# Shaping a nanobody interface, one replacement at a time

The starting design is a nanobody (VHH) of 123 residues, and it has no reliably predicted way of sitting on its target, 2-amino-4-hydroxy-6-hydroxymethyldihydropteridine pyrophosphokinase from Idiomarinaceae. Every structure and outcome here is computed rather than measured, with each effect drawn from a comparison of predicted interfaces.

The target, possibly one domain of the protein: MRYLCSLGSNLQAAFNIERAQQALAQLPGQLYTSAVIKTKPVAIDTDNDFLNALFIIDTPLNATQLKQYFNAIEIAQGRDRDDPRCSEKDRPIDIDILSDDIHDNRQVPDYLQALYQDFYAAIKTQLGASCA

The starting nanobody: QVQLVESGGGLVQAGGSLRLSCAASGSIIFVLEAGWYRQAPGKERELVAAINFADRINYADSVKGRFTISRDNAKNTVYLQMNSLKPEDTAVYYCNFKGFSESDGDYDVGEYWGKGTPVTVSS

The two are predicted to dock like this:
């Protein structure tokens, strides 16, 4: 099953995105990653820019199992229930399933649409060529 | 089946050192966190040290500065270097792995335990 997903960070963003991509690469199946782009928060007044990426994961996992994996990564990278210094605003990594149809951009947020088009164009021949 | 193989326990004099190893094998797909717990006679099992895949480490207060946890992802192995050992460190030490595993076509977050390795620190 192929899933189109998003990956974002606003705290130690380059480091946290790289760590998350390493964990995602351990999933059964094939991982395809986009370039990482810098975006400004639109709805939140913050000094920190976001780094964002898209990825496609072709995996035997269903959506529920995949979400469990993503939640475990997010917890391991940012959530420490026993650390009183942990802020509710800290989002070292956010990982979301956008769609189970990689050809459909309707669920891609507006600020990632240009990234999606470049990403999809770059990989669509690879996805067709892997059909054996 | 996930299997955890512990080694490195034994008898040591106070002030001495031991290095524990624990390797995971079998159907574990990804190790989210690995660590060591211990249980002394008549006491509950307690966390000693844990390290997650993002290299965040948690130590029990009683071992900070004396024990060091590390991991080798290529070998699915976690290590515990125990220095300046005290008689109160005497316990059975258990390896613990949390991760994604496969069972009968299903994937889930699982928790796995070793059989334990005894450590005795003599005065």
């Amino acid at each position: 099953m192929r899933y189109l997903c998003s990956l974002g960070s606003n705290l130690q963003a380059a480091f946290n995105i790289e760590r998350a991509q390493q964990a995602l690469a351990q999933l059964p199946g094939q991982l395809y990653t986009s370039a990482v782009i810098k975006t400004k928060p639109v709805a939140i007044d913050t000094d920190n820019d976001f780094l964002n990426a898209l990825f496609i994961i072709d995996t035997p996992l269903n959506a529920t199992q995949l979400k469990q994996y993503f939640n475990a990564i997010e917890i391991a990278q940012g959530r420490d229930r026993d650390d009183p210094r942990c802020s509710e605003k800290d989002r070292p990594i956010d990982i979301d399933i956008l769609s189970d149809d990689i050809h459909d951009n309707r669920q891609v947020p507006d600020y990632l649409q240009a990234l999606y088009q470049d990403f999809y164009a770059a990989i669509k021949t690879q996805l067709g060529a892997s059909c054996a | 089946q996930v299997q955890l193989v512990e080694s490195g326990g034994g008898l040591v004099q106070a002030g001495g050192s031991l290095r524990l190893s624990c390797a995971a094998s079998g159907s574990i797909i990804f190790v989210l966190e690995a660590g060591w717990y211990r249980q002394a006679p008549g006491k509950e099992r307690e966390l000693v040290a844990a390290i997650n895949f993002a290299d965040r480490i948690n130590y029990a207060d009683s071992v900070k500065g004396r024990f060091t946890i590390s991991r080798d992802n290529a070998k699915n192995t976690v290590y515990l270097q125990m220095n300046s050992l005290k008689p109160e460190d005497t316990a059975v030490y258990y390896c613990n792995f949390k991760g994604f595993s496969e069972s009968d076509g299903d994937y889930d977050v699982g928790e796995y335990w070793g059989k334990g390795t005894p450590v005795t620190v003599s005065s």

Numbering runs sequentially along each chain and follows no antibody scheme. Each variant makes one replacement in the incumbent, the best binder design so far, and is judged against it.

## The binder's CDR2 and CDR3 loops

Does changing phenylalanine 53 to leucine, in CDR2, make this nanobody a weaker binder?

Result: Yes, it is predicted to be weaker. Leucine keeps the position hydrophobic but gives up the ring. Neither design settles convincingly on the target, so contacts cannot explain the loss.

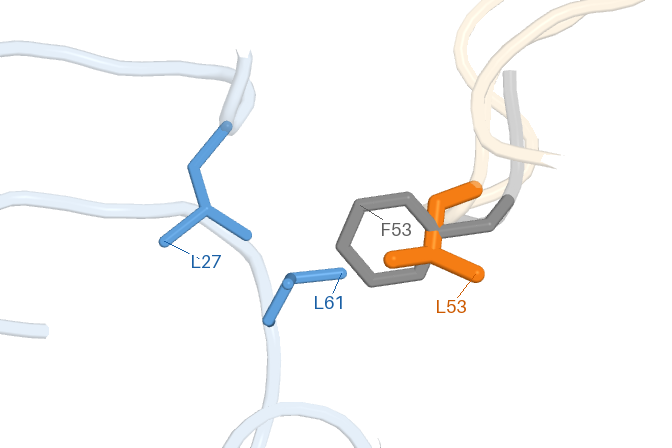
Phenylalanine 53 to leucine, with the old binder laid onto the new pose, the old side chain gray, the new one orange, and target Leu27 and Leu61 blue. In every panel, a dashed line is a polar contact in that particular model; the text follows the consensus of the predictions, so the two can differ.

Could you say whether tyrosine 107 to isoleucine, in CDR3, is a favourable change for binding?

Result: No, the prediction is unfavourable. A broad ring with a hydroxyl gives way to a smaller, branched hydrocarbon, and the binder's placement stays uncertain.

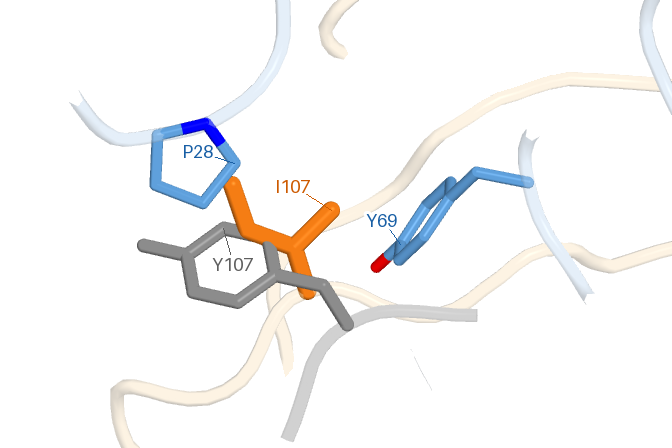
Tyrosine 107 to isoleucine near target Pro28 and Tyr69, with the old binder laid onto the new pose.

Does the tyrosine 107 to proline variant lose or gain affinity relative to the incumbent?

Result: It loses predicted affinity. Proline removes the aromatic ring and restricts the backbone. Either could matter, but there is no trustworthy pose to consult.

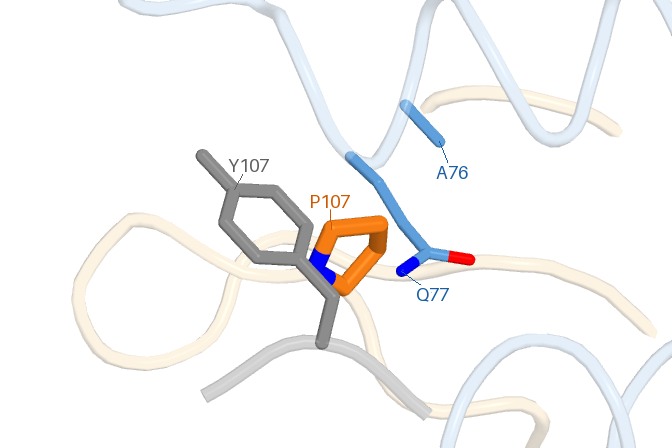
Tyrosine 107 to proline near target Ala76 and Gln77, with the old binder overlaid on the new pose.

How would phenylalanine 100 to tyrosine, also in CDR3, change the interaction with the target?

Result: It would be expected to weaken it. The replacement adds only a hydroxyl, and with both placements in doubt, the reason for its cost is unclear.

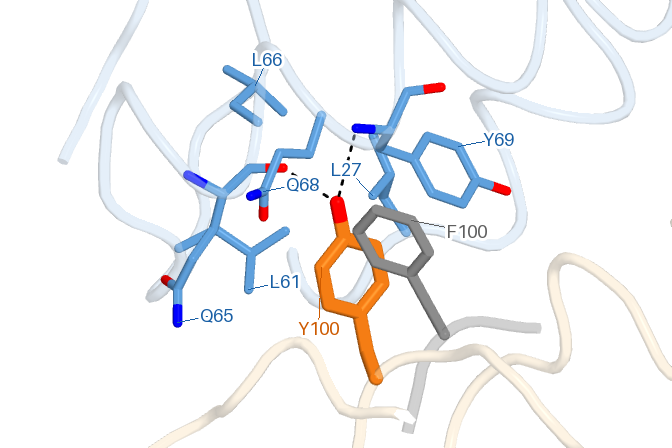
Phenylalanine 100 to tyrosine among target residues including Leu27, Leu61, Gln65 and Tyr69.

Might tyrosine 107 to histidine make the nanobody a weaker binder?

Result: Yes, it is modelled as weaker. Histidine offers a smaller, more polar ring, and again no dependable pose emerges. The starting design remains the incumbent.

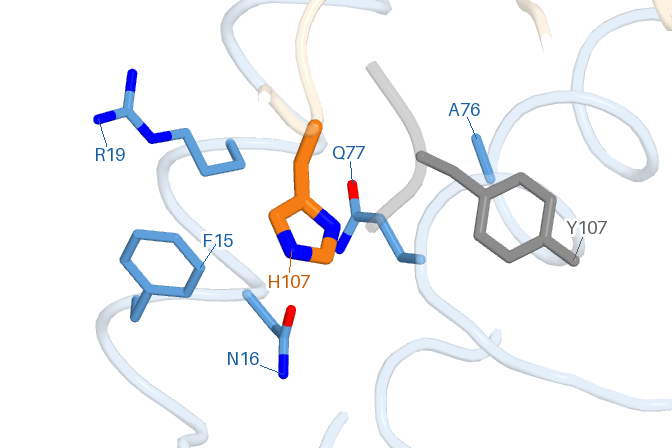
Tyrosine 107 to histidine near target Phe15, Arg19 and Gln77, with the old binder laid onto the new pose.

Is aspartate 108 to asparagine, in CDR3, favourable for binding?

Result: It is predicted to be neutral, neither favourable nor harmful. The replacement removes a negative charge while preserving shape. Asn108 finds no lasting partner on the target and is not carried forward.

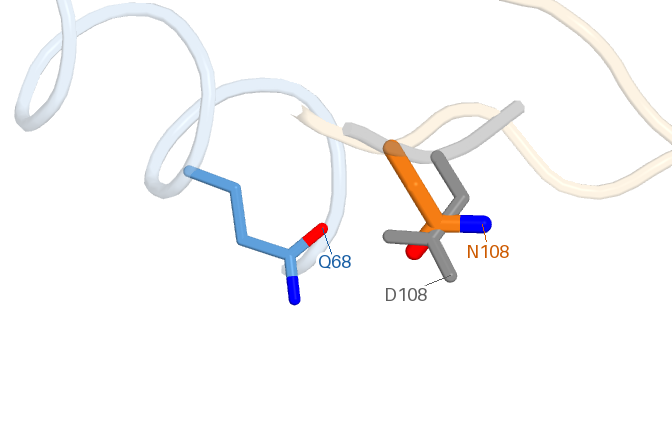
Aspartate 108 to asparagine, shown with target Gln68.

Can you tell whether the phenylalanine 53 to tyrosine variant loses or gains affinity?

Result: It gains a great deal of predicted affinity and becomes the incumbent. Where Phe53 has no definite placement, Tyr53 rests against the target's helical residues Ala23, Ala76 and Gln77, and hydrogen bonds to Gln77.

Small alanines leave room for a ring to lie against a helix, while glutamine offers a polar partner. Since phenylalanine and leucine both lack the hydroxyl, a reasonable inference is that this group helps fix the binder in one orientation.

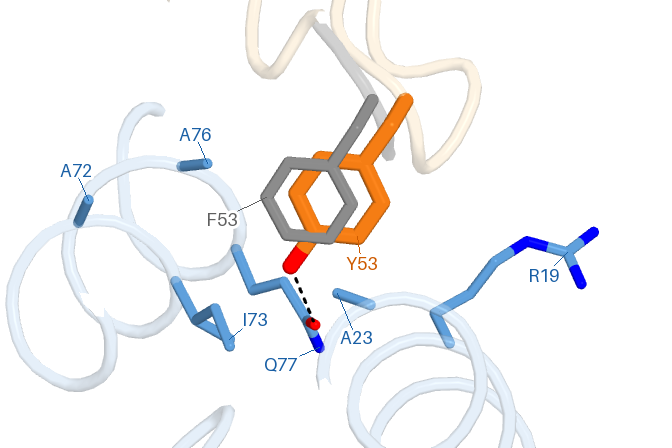
Phenylalanine 53 to tyrosine among target residues including Ala23, Ile73, Ala76 and Gln77.

## CDR3 and the far end of CDR2

How would phenylalanine 100 to leucine change the interaction?

Result: It is predicted to strengthen it, and Leu100 joins Tyr53 in the incumbent. Phe100 lies against target Leu27, Pro28, Leu61 and Tyr69, whereas Leu100 keeps only Leu27 and Tyr69. Touching more residues is therefore not always better. The smaller, more flexible leucine may fit this hydrophobic surface with less strain.

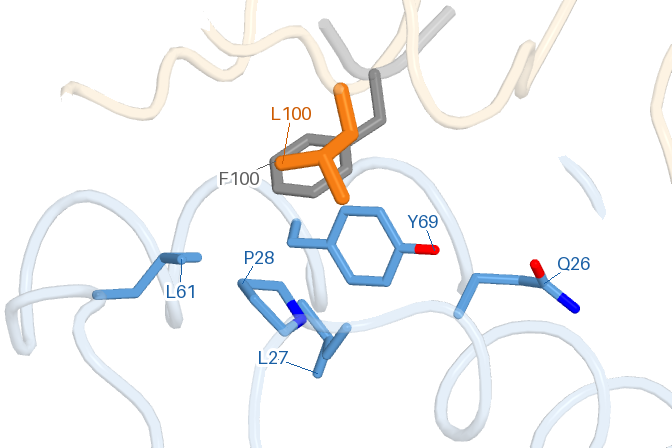
Phenylalanine 100 to leucine beside target Leu27, Pro28, Leu61 and Tyr69.

Does asparagine 58 to aspartate, in CDR2, make for a weaker binder?

Result: Not weaker, just about equivalent in the prediction. Neither side chain holds a persistent contact with the target, which may be why the added charge matters so little. The incumbent keeps Asn58.

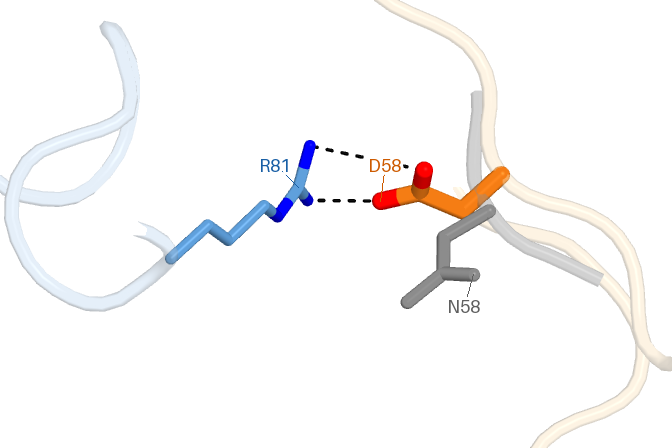
Asparagine 58 to aspartate, shown with target Arg81.

Would you call tyrosine 107 to arginine a favourable change for binding?

Result: No, it is computed to be strongly unfavourable. In the incumbent, Tyr107 nestles against the target's loop residues Pro28, Pro60 and Leu61, and its backbone hydrogen bonds to target Gln65. With arginine, the binder can no longer be placed reliably. Prolines and leucine make a nonpolar bed for an aromatic ring, and a flexible, charged side chain probably suits it poorly.

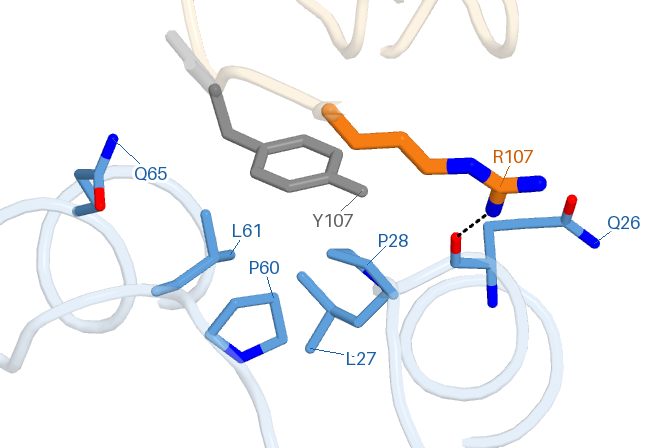
Tyrosine 107 to arginine with target residues including Pro28, Pro60, Leu61 and Gln65.

Does the tyrosine 107 to tryptophan variant lose or gain affinity against the incumbent?

Result: Neither gain nor loss is predicted, so Tyr107 stays. Tryptophan covers the same target residues, Pro28, Pro60 and Leu61, and preserves the backbone hydrogen bond to Gln65.

The position seems to want a large aromatic face, which isoleucine, proline, histidine and arginine all lack. The first three are weaker evidence, because they are tried in a design with no settled pose.

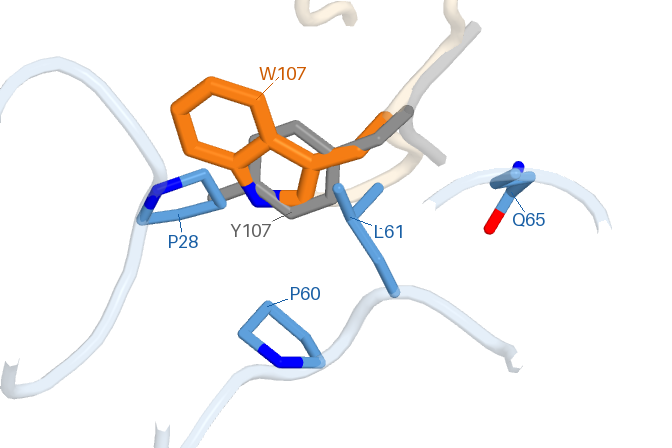
Tyrosine 107 to tryptophan beside target Pro28, Pro60, Leu61 and Gln65.

## The surface around the target's Tyr69

How would leucine 32 to phenylalanine, in CDR1, change the interaction?

Result: It would strengthen the modelled interaction, and the incumbent now carries Phe32 alongside Tyr53 and Leu100. Leu32 meets only target Tyr69, while Phe32 keeps that contact and reaches Ala72, about a helical turn away. The larger ring plausibly fills space over the small alanine and gives the target's tyrosine an aromatic neighbour.

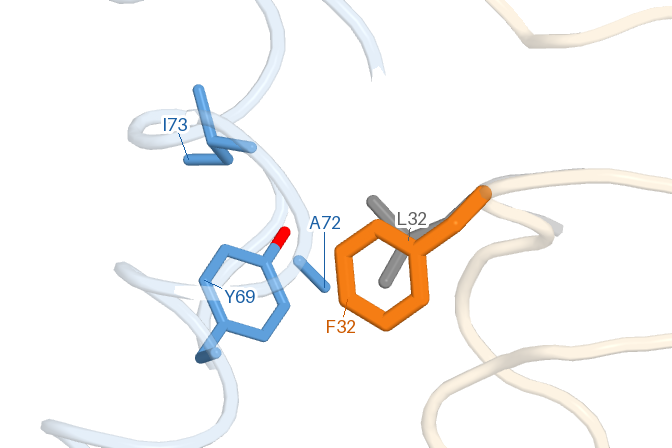
Leucine 32 to phenylalanine beside target Tyr69, Ala72 and Ile73.

In this setting, does returning leucine 100 to phenylalanine make the binder weaker?

Result: Yes, it is predicted to be much weaker. Leu100 now touches only target Tyr69, and phenylalanine adds Pro28 and Leu61. The binder's Tyr107 already leans on those two residues, so crowding is one possible cause. The penalty is larger than the earlier gain from leucine, which suggests that Phe32 makes this position less forgiving.

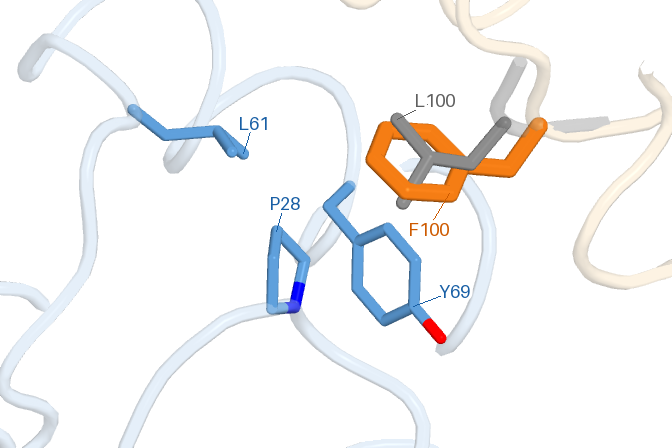
Leucine 100 to phenylalanine beside target Pro28, Leu61 and Tyr69.

Could you say whether leucine 100 to isoleucine is favourable for binding?

Result: No, the prediction is strongly unfavourable, and Leu100 stays. Like phenylalanine, isoleucine extends the contacts from target Tyr69 to Pro28 and Leu61.

Isoleucine is the same size as leucine but branches closer to the backbone, so bulk alone cannot be the explanation. Shape is the likelier one, with leucine apparently fitting where a rigid ring or an early branch sits awkwardly.

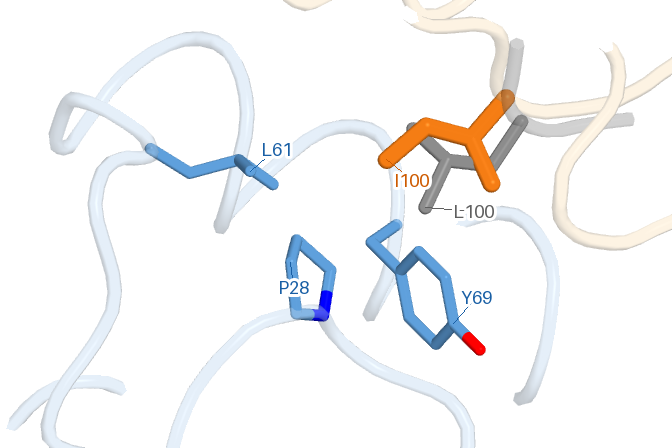
Leucine 100 to isoleucine beside target Pro28, Leu61 and Tyr69.

## CDR2 beside the target's Arg19

Does the aspartate 55 to serine variant lose or gain affinity relative to the incumbent?

Result: Neither, as predicted affinity stays about level, and Asp55 is retained. The aspartate only grazes target Arg19, and serine makes no consistent contact. Opposite charges can form a salt bridge, but so marginal an encounter seems to contribute little.

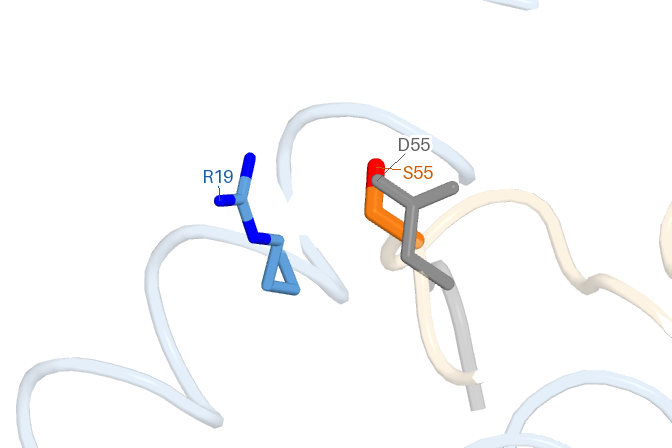
Aspartate 55 to serine, shown with target Arg19.

## The interface as a whole

The best design overall carries three replacements: leucine 32 to phenylalanine, phenylalanine 53 to tyrosine and phenylalanine 100 to leucine. Its predicted binding is far better than the starting design's, and its interface is modelled with confidence.

Its sequence: QVQLVESGGGLVQAGGSLRLSCAASGSIIFVFEAGWYRQAPGKERELVAAINYADRINYADSVKGRFTISRDNAKNTVYLQMNSLKPEDTAVYYCNFKGLSESDGDYDVGEYWGKGTPVTVSS

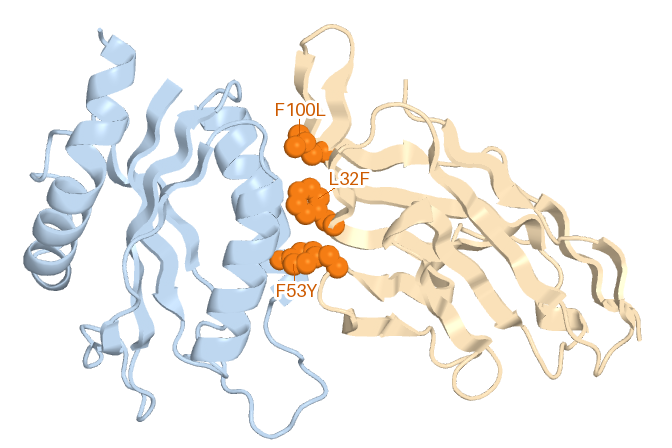
The whole final complex, with the target pale blue, the binder pale orange and the side chains that differ from the start as orange spheres.

The predictions favour a binder that covers the target's helical face and neighbouring loops with well-fitted hydrophobic side chains, supported by hydrogen bonds. Target Tyr69 is the hub, met by the binder's Phe30, Phe32, Leu100 and Val109. In CDR2, Asn52 and Arg56 hydrogen bond to the backbones of target Ala76 and Gly78, respectively. The binder's framework Arg71 lies near target Arg19, a possible source of repulsion. No variant tests binder positions 30, 52, 56, 71 or 109, so their roles rest on the modelled structure alone.

At the tested positions, the predictions favour tyrosine at 53, lying against target Ala23, Ile73 and Ala76 and hydrogen bonding to Gln77. They also favour phenylalanine over leucine at 32, leucine at 100, and a large aromatic, tyrosine or tryptophan, at 107. The replacements tried at 55, 58 and 108 make little difference. They argue against losing the hydroxyl-bearing ring at 53, putting an aromatic ring or isoleucine at 100, or using a smaller or positively charged side chain at 107.